User: The target is UPF0235 protein NMYAN_140022, from Pseudomonadota.

Target sequence: MSWYRIDQNDNLILTLYIQPGARHTEPAGLHGNALKIRLSASPIEGRANKALLKFLAERFQVPLCQVSIKQGEHSRRKIVEILHPAVAPQALLAERSS

Starting binder: DPEYRRYKKMSYEELLAELKELRAELKRLYKRTKSRRTRRNYRLASRAIRGFKENRGDSLWYHVARGALYRFRKYLRRQQ

A model of the two together, with the target as the first chain:
Amino acid sequence: MSWYRIDQNDNLILTLYIQPGARHTEPAGLHGNALKIRLSASPIEGRANKALLKFLAERFQVPLCQVSIKQGEHSRRKIVEILHPAVAPQALLAERSS
Amino acid sequence: DPEYRRYKKMSYEELLAELKELRAELKRLYKRTKSRRTRRNYRLASRAIRGFKENRGDSLWYHVARGALYRFRKYLRRQQ
Repeated sequence: MSWYRIDQNDNLILTLYIQPGARHTEPAGLHGNALKIRLSASPIEGRANKALLKFLAERFQVPLCQVSIKQGEHSRRKIVEILHPAVAPQALLAERSS
Repeated sequence: DPEYRRYKKMSYEELLAELKELRAELKRLYKRTKSRRTRRNYRLASRAIRGFKENRGDSLWYHVARGALYRFRKYLRRQQ
């Protein structure tokens, strides 16, 4: 089971499990078929979602408007869409660019 | 988006040729302007070529190749 896929519209789709309240934002292994991401953001939903989208936009080097939550806006388990990434999803697994 | 649909129809060899042409265009623009954004886009195109060649047949890397072509050619047109 993979935490990412390319959908029929050629968009990158991520399945994520979100843990807010961490000291640092980082990937934290698999949680079922989802990639667990610890977020350095308050558990308050609006702040956590904003931090997640900002983190993903940064890691995929796309504008923030190309990253959106498609499912699970009020849930720890989220489906996120990324339009036209020029970076492979493995970038989420690297703690630093290499 | 007829440009992106064209990329979706391309074979491995066609996409690789387009990526190499994109990289060369970005390199030429960087040499003229010394733009940090152009240098980053050149580096990303170079990484896309490497990954695409190393992972031939992998649908993920076709997706990355098409994304790089679409985004960075749009970028180049804006620099006209």

Model: All structures and binding effects here come from computation, not measurement.

User: What does Tyr4Asn do in the binder's first helix?

Model: Predicted binding is reduced. Neither version has a reliable placement on the target, so contacts cannot explain why. The starting design remains the incumbent.

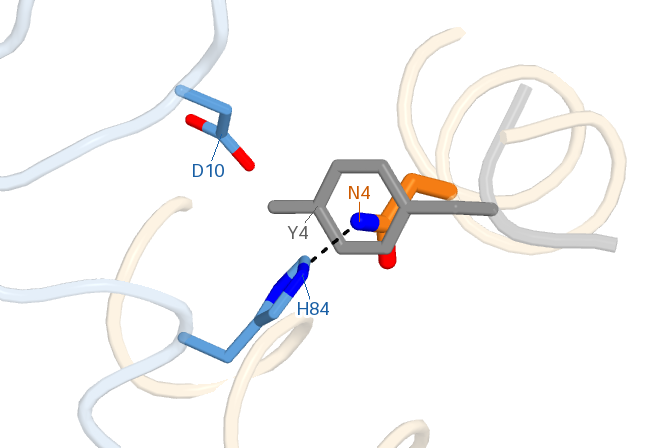
Tyr4Asn near target Asp10 and His84, with the old side chain gray, the new one orange and target residues blue. Here and below, any dashes link polar atoms that lie close in one sampled model; some don't hold up in repeat predictions, and the text doesn't count them.

User: And Arg66Glu, in helix 4?

Model: Arg66Glu is predicted to bind worse. The charge reverses, but the binding geometry stays uncertain, and the arginine is kept.

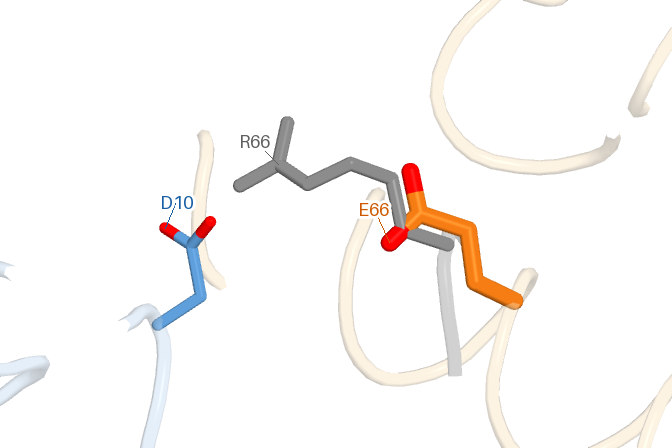
Arg66Glu with target Asp10.

User: What about Arg71Tyr in the same helix?

Model: The modelled interaction gets weaker. Trading a positive charge for an aromatic ring yields no dependable interface to interpret, and the substitution is dropped.

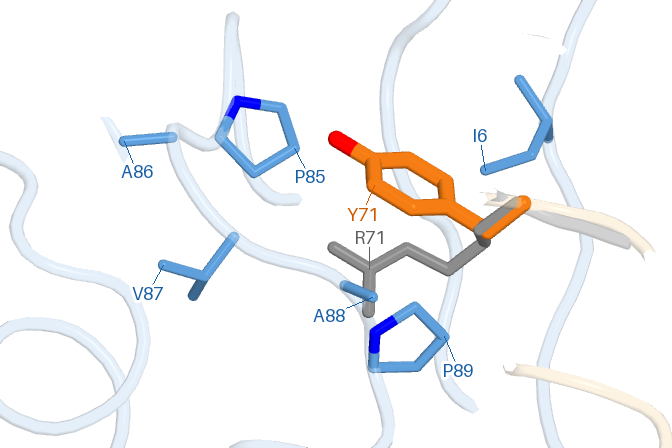
Arg71Tyr, with the old binder superimposed on the new pose, near target Ile6 and Pro85 through Pro89.

User: How does Ala68Met fare?

Model: It is predicted to bind more weakly than the start. With this longer hydrophobic side chain on helix 4, the binder still finds no definite position, so alanine stays.

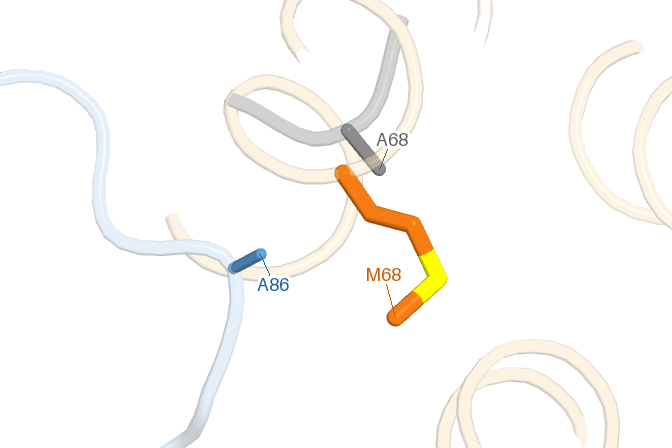
Ala68Met with target Ala86.

User: And its neighbour, Gly67Asn?

Model: Predicted binding is greatly improved, and this becomes the incumbent. The binder now has a well-defined placement. Where glycine had no side chain, Asn67 hydrogen-bonds to target His84 and the backbone of Asp10 and Pro85, while resting against His84 and Pro85. An amide both donates and accepts hydrogen bonds, which probably lets it anchor two separate stretches of the target.

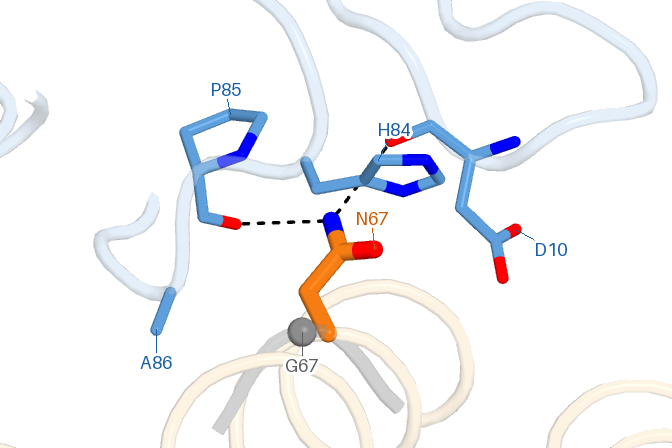
Gly67Asn with target Asp10, His84, Pro85 and Ala86.

User: What happens with Asn67His?

Model: The modelled interaction gets much weaker. The placement becomes uncertain again, perhaps because the bulkier ring cannot reproduce the amide's hydrogen-bond geometry. Asn67 stays.

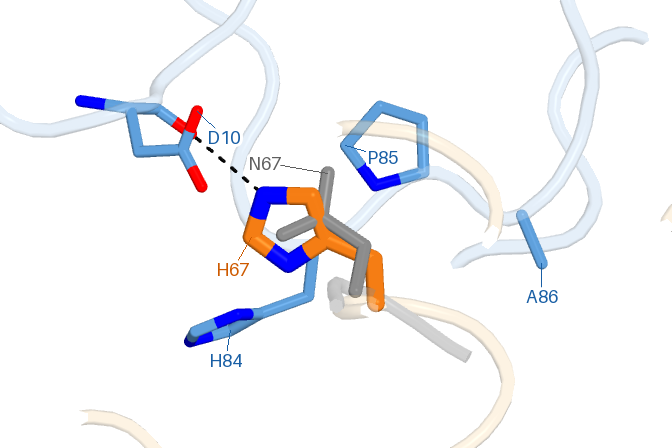
Asn67His with target Asp10, His84, Pro85 and Ala86.

User: And Arg66Leu?

Model: It is predicted to bind far worse and is discarded. The incumbent's Arg66 forms a salt bridge with target Asp10. Leucine cannot pair with that charge, which may be why the variant has no settled position.

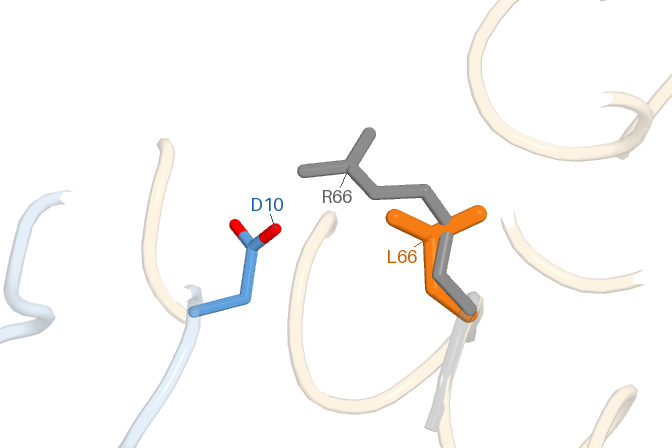
Arg66Leu with target Asp10.

User: What does Trp61Lys do, earlier in helix 4?

Model: Predicted binding is sharply reduced, so Trp61 stays. Tryptophan lies against target Ala88, which lysine only grazes. Binder Arg40 gains a hydrogen bond to target Gln61, but binder Tyr4, Lys8 and Asn67 lose theirs to the target backbone at Asn9, Gln8 and Asp10, respectively. The large ring may help orient the whole binder.

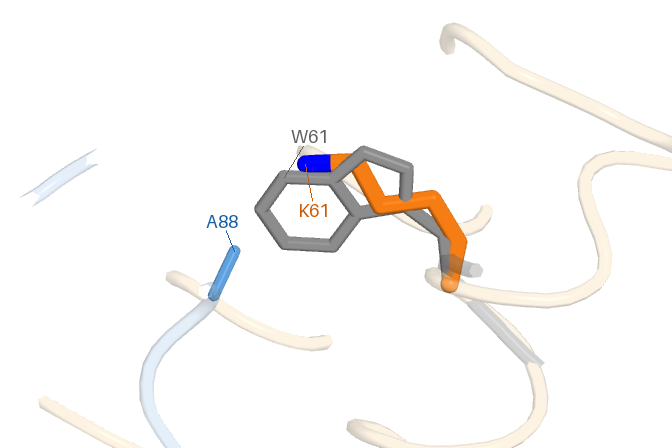
Trp61Lys with target Ala88.

User: How about Lys8Glu, in helix 1?

Model: This variant is predicted to bind much more weakly and is set aside. Lys8 hydrogen-bonds to the backbone of target Gln8, whereas glutamate leaves no reliable complex. Plausibly, a backbone carbonyl there needs a donor, which a carboxylate cannot supply.

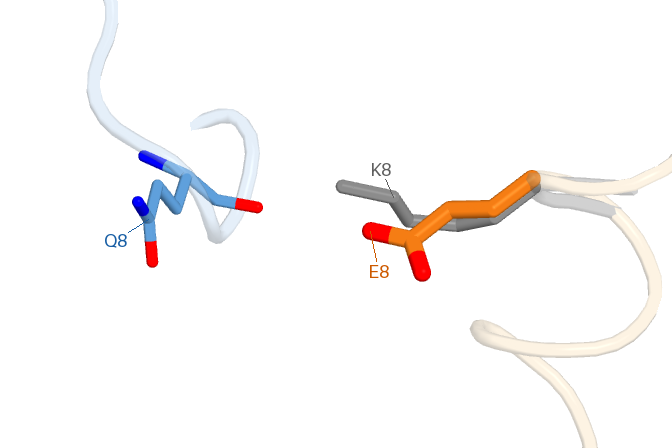
Lys8Glu, with the variant superimposed on the earlier design's pose, near target Gln8.

User: What comes of Tyr62Asp, in helix 4?

Model: The modelled interaction gets far weaker, so tyrosine is retained. Neither residue consistently touches the target, suggesting an indirect effect. Binder Leu60 and His63 gain contacts with target Tyr4 and Asn11, respectively, but the same backbone hydrogen bonds disappear as with Trp61Lys. Aspartate may disturb the binder's own helix or packing.

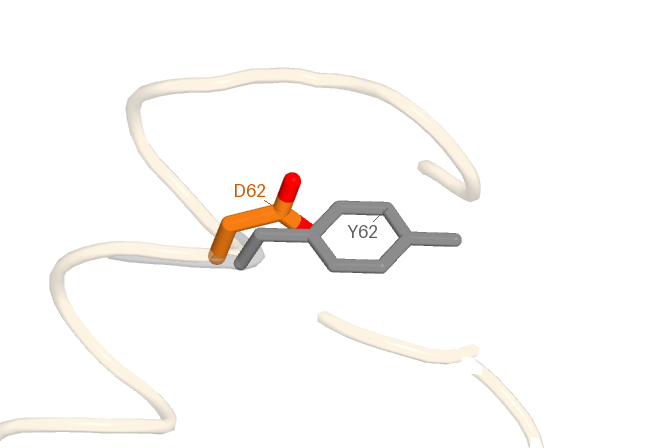
Tyr62Asp, with no target residue near enough to draw.

User: And Leu60Glu, in that helix?

Model: Predicted binding is greatly reduced, and the incumbent stands. Leucine touches target Pro89; glutamate instead lies against target Tyr4 and hydrogen-bonds to it and Gln90. Those bonds apparently do not repay the cost of putting a charge on a largely nonpolar patch.

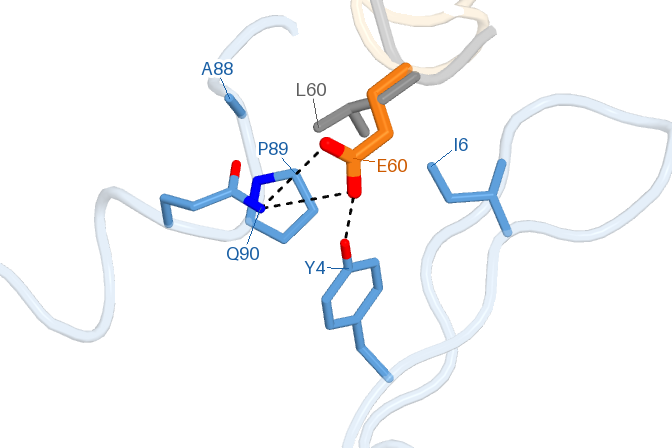
Leu60Glu with target Tyr4, Ile6, Ala88, Pro89 and Gln90.

User: What does the Val64Tyr trial show?

Model: Val64Tyr is predicted to bind far worse. Valine, on helix 4, fits against target Ala86 and Ala88, while tyrosine leaves the placement unresolved. The ring is probably too large for so close an approach, and Val64 stays.

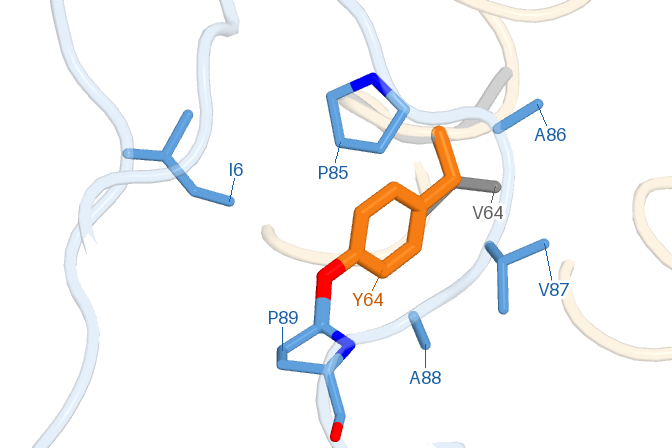
Val64Tyr with target Ile6 and Pro85 through Pro89.

User: What about Leu60Val?

Model: It is predicted to bind more tightly and becomes the incumbent, with Asn67 carried along. Valine keeps leucine's contact with target Pro89 and adds target Tyr4 and Ala88. A shorter side chain that is still nonpolar seems to let the helix sit more snugly.

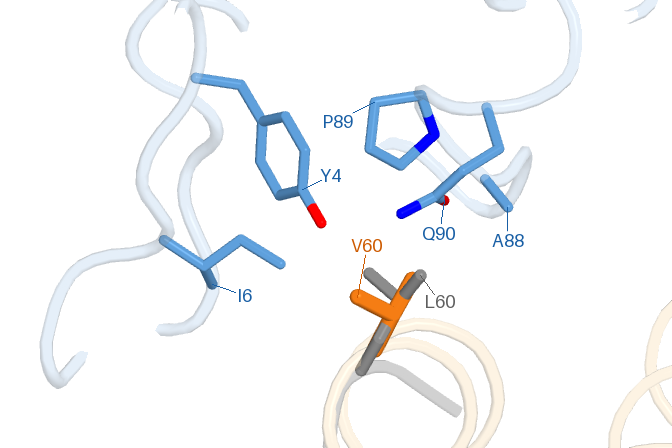
Leu60Val with target Tyr4, Ile6, Ala88, Pro89 and Gln90.

User: How does Asn67Met do on that background?

Model: The modelled interaction gets much weaker, so asparagine is kept. Methionine cannot replace its hydrogen bonds to target Asp10, His84 and Pro85, and no clear binding mode remains. Alongside glycine and histidine, this suggests that both size and polar geometry matter here.

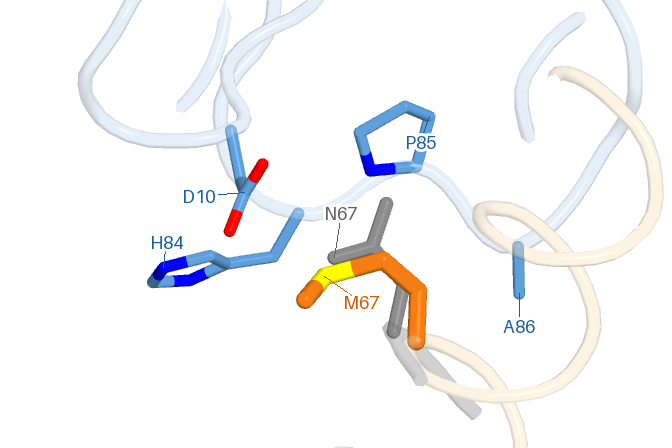
Asn67Met with target Asp10, His84, Pro85 and Ala86.

User: And Tyr70Met, a turn further along?

Model: Predicted binding is strongly reduced, and Tyr70 stays. Its ring leans on target His84, while methionine makes no lasting contact. Binder Val60 also loses target Ala88, and binder Tyr4 and Asn67 lose hydrogen bonds to the target's Asn9 backbone and His84, respectively. The ring may support the wider interface.

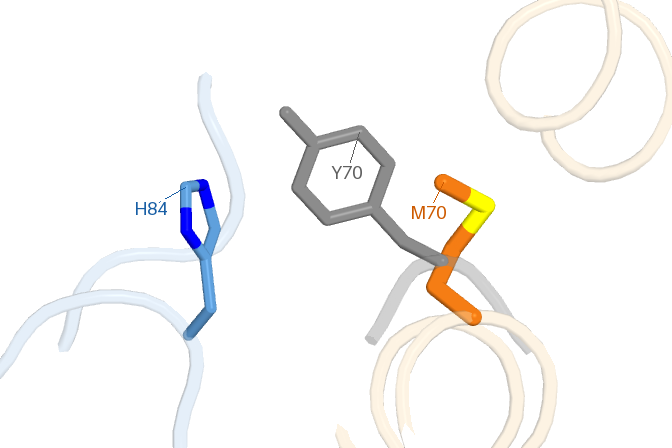
Tyr70Met with target His84.

User: What does His63Met do in helix 4?

Model: The modelled interaction gets stronger, making this the incumbent. Methionine gives up histidine's hydrogen bond to target Asp10 but still touches Ile6 and Asp10, and reaches Pro85 too. Binder Val60 gains target Ile6 and binder Val64 gains target Val87, though binder Tyr70 leaves target His84. A flexible hydrophobic chain probably fills this spot better.

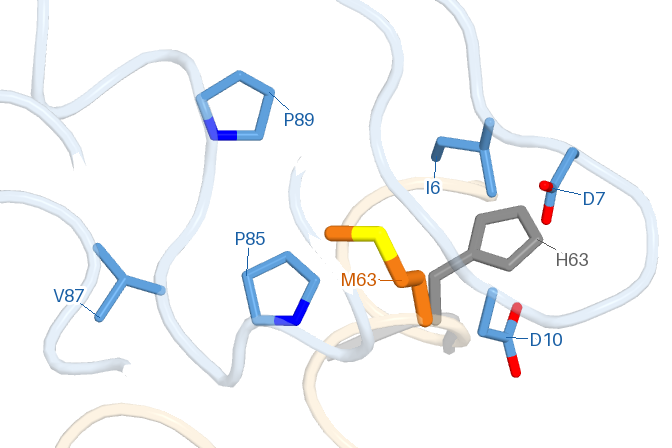
His63Met with target Ile6, Asp7, Asp10, Pro85, Val87 and Pro89.

User: And Phe72Tyr, further along that helix?

Model: Predicted binding is essentially unchanged, so Phe72 stays. Either ring rests on target Ala86. Binder Arg40 gains a hydrogen bond to target Gln61, and binder Asn67 a contact with Ala86, without evident benefit.

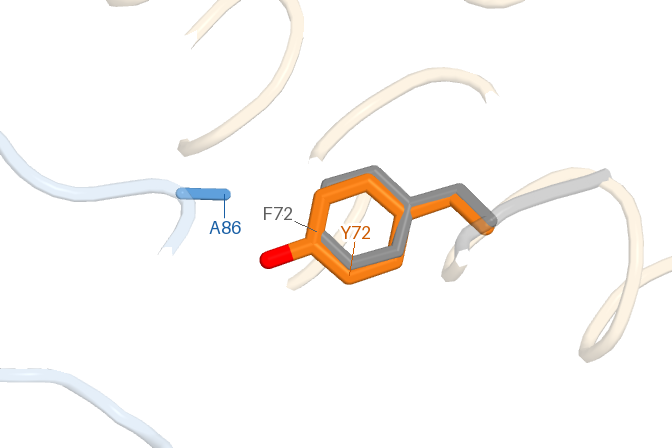
Phe72Tyr with target Ala86.

User: What about Tyr4His in the binder's helix 1?

Model: It is predicted to bind about equally well, and the incumbent stands. Histidine keeps the contacts with target Asn9 and Asp10 and the hydrogen bond to Asp10, but loses the bond to Asn9's backbone. Meanwhile, binder Tyr70 regains target His84. Either polar ring seems to serve.

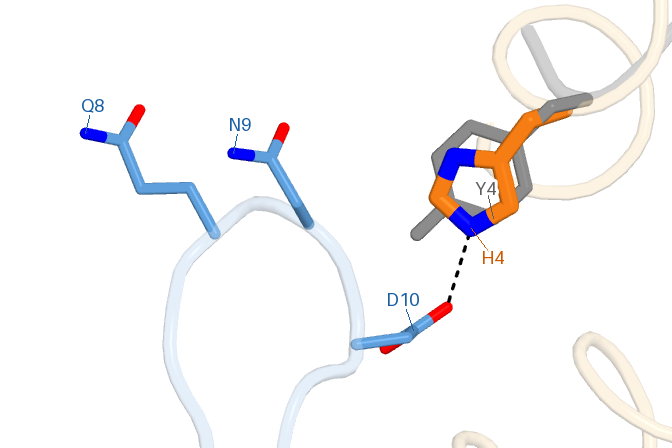
Tyr4His with target Gln8, Asn9 and Asp10.

User: Which design is best overall?

Model: Gly67Asn/Leu60Val/His63Met, which is predicted to bind far better than the start, through a confidently modelled interface.

Its sequence: DPEYRRYKKMSYEELLAELKELRAELKRLYKRTKSRRTRRNYRLASRAIRGFKENRGDSVWYMVARNALYRFRKYLRRQQ

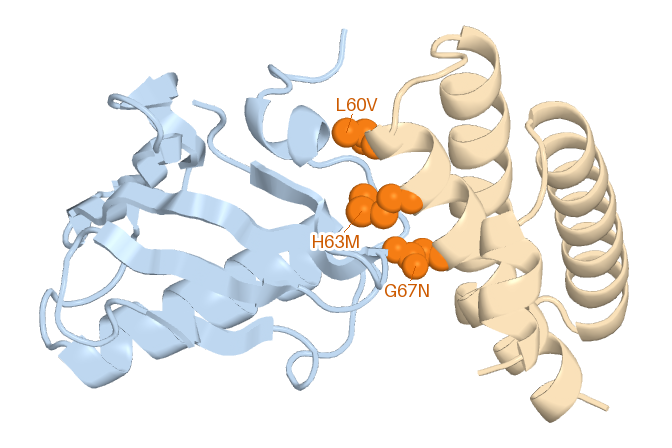
The final complex, with the target pale blue, the binder pale orange and side chains that differ from the start as orange spheres.

User: What does this target want from a binder?

Model: The predictions favor a helix spanning the target's loops at Gln8 to Asp10 and His84 to Ala88, anchored by asparagine at binder position 67. Beside it they favor modestly sized hydrophobic side chains, Val60, Met63 and Val64, covering target Tyr4, Ile6 and Pro85 through Pro89. Aromatic rings suit binder positions 61 and 72, against target Ala88 and Ala86.

Around target Gln8 to Asp10, the favored partners are a polar ring at binder position 4, the donor Lys8 and the salt-bridging Arg66. Binder Arg71 also hydrogen-bonds to the backbone of target Gln61 and His84, and binder Leu44 touches Gln61, though neither is varied once the interface forms.

The predictions argue against replacing the binder's Asn67, placing acids at positions 8, 60 or 62, putting lysine at 61 or a bulky ring at 64, and removing the positive charge at 66. They also favor keeping Tyr62 and Tyr70, although neither steadily touches the target in the final model.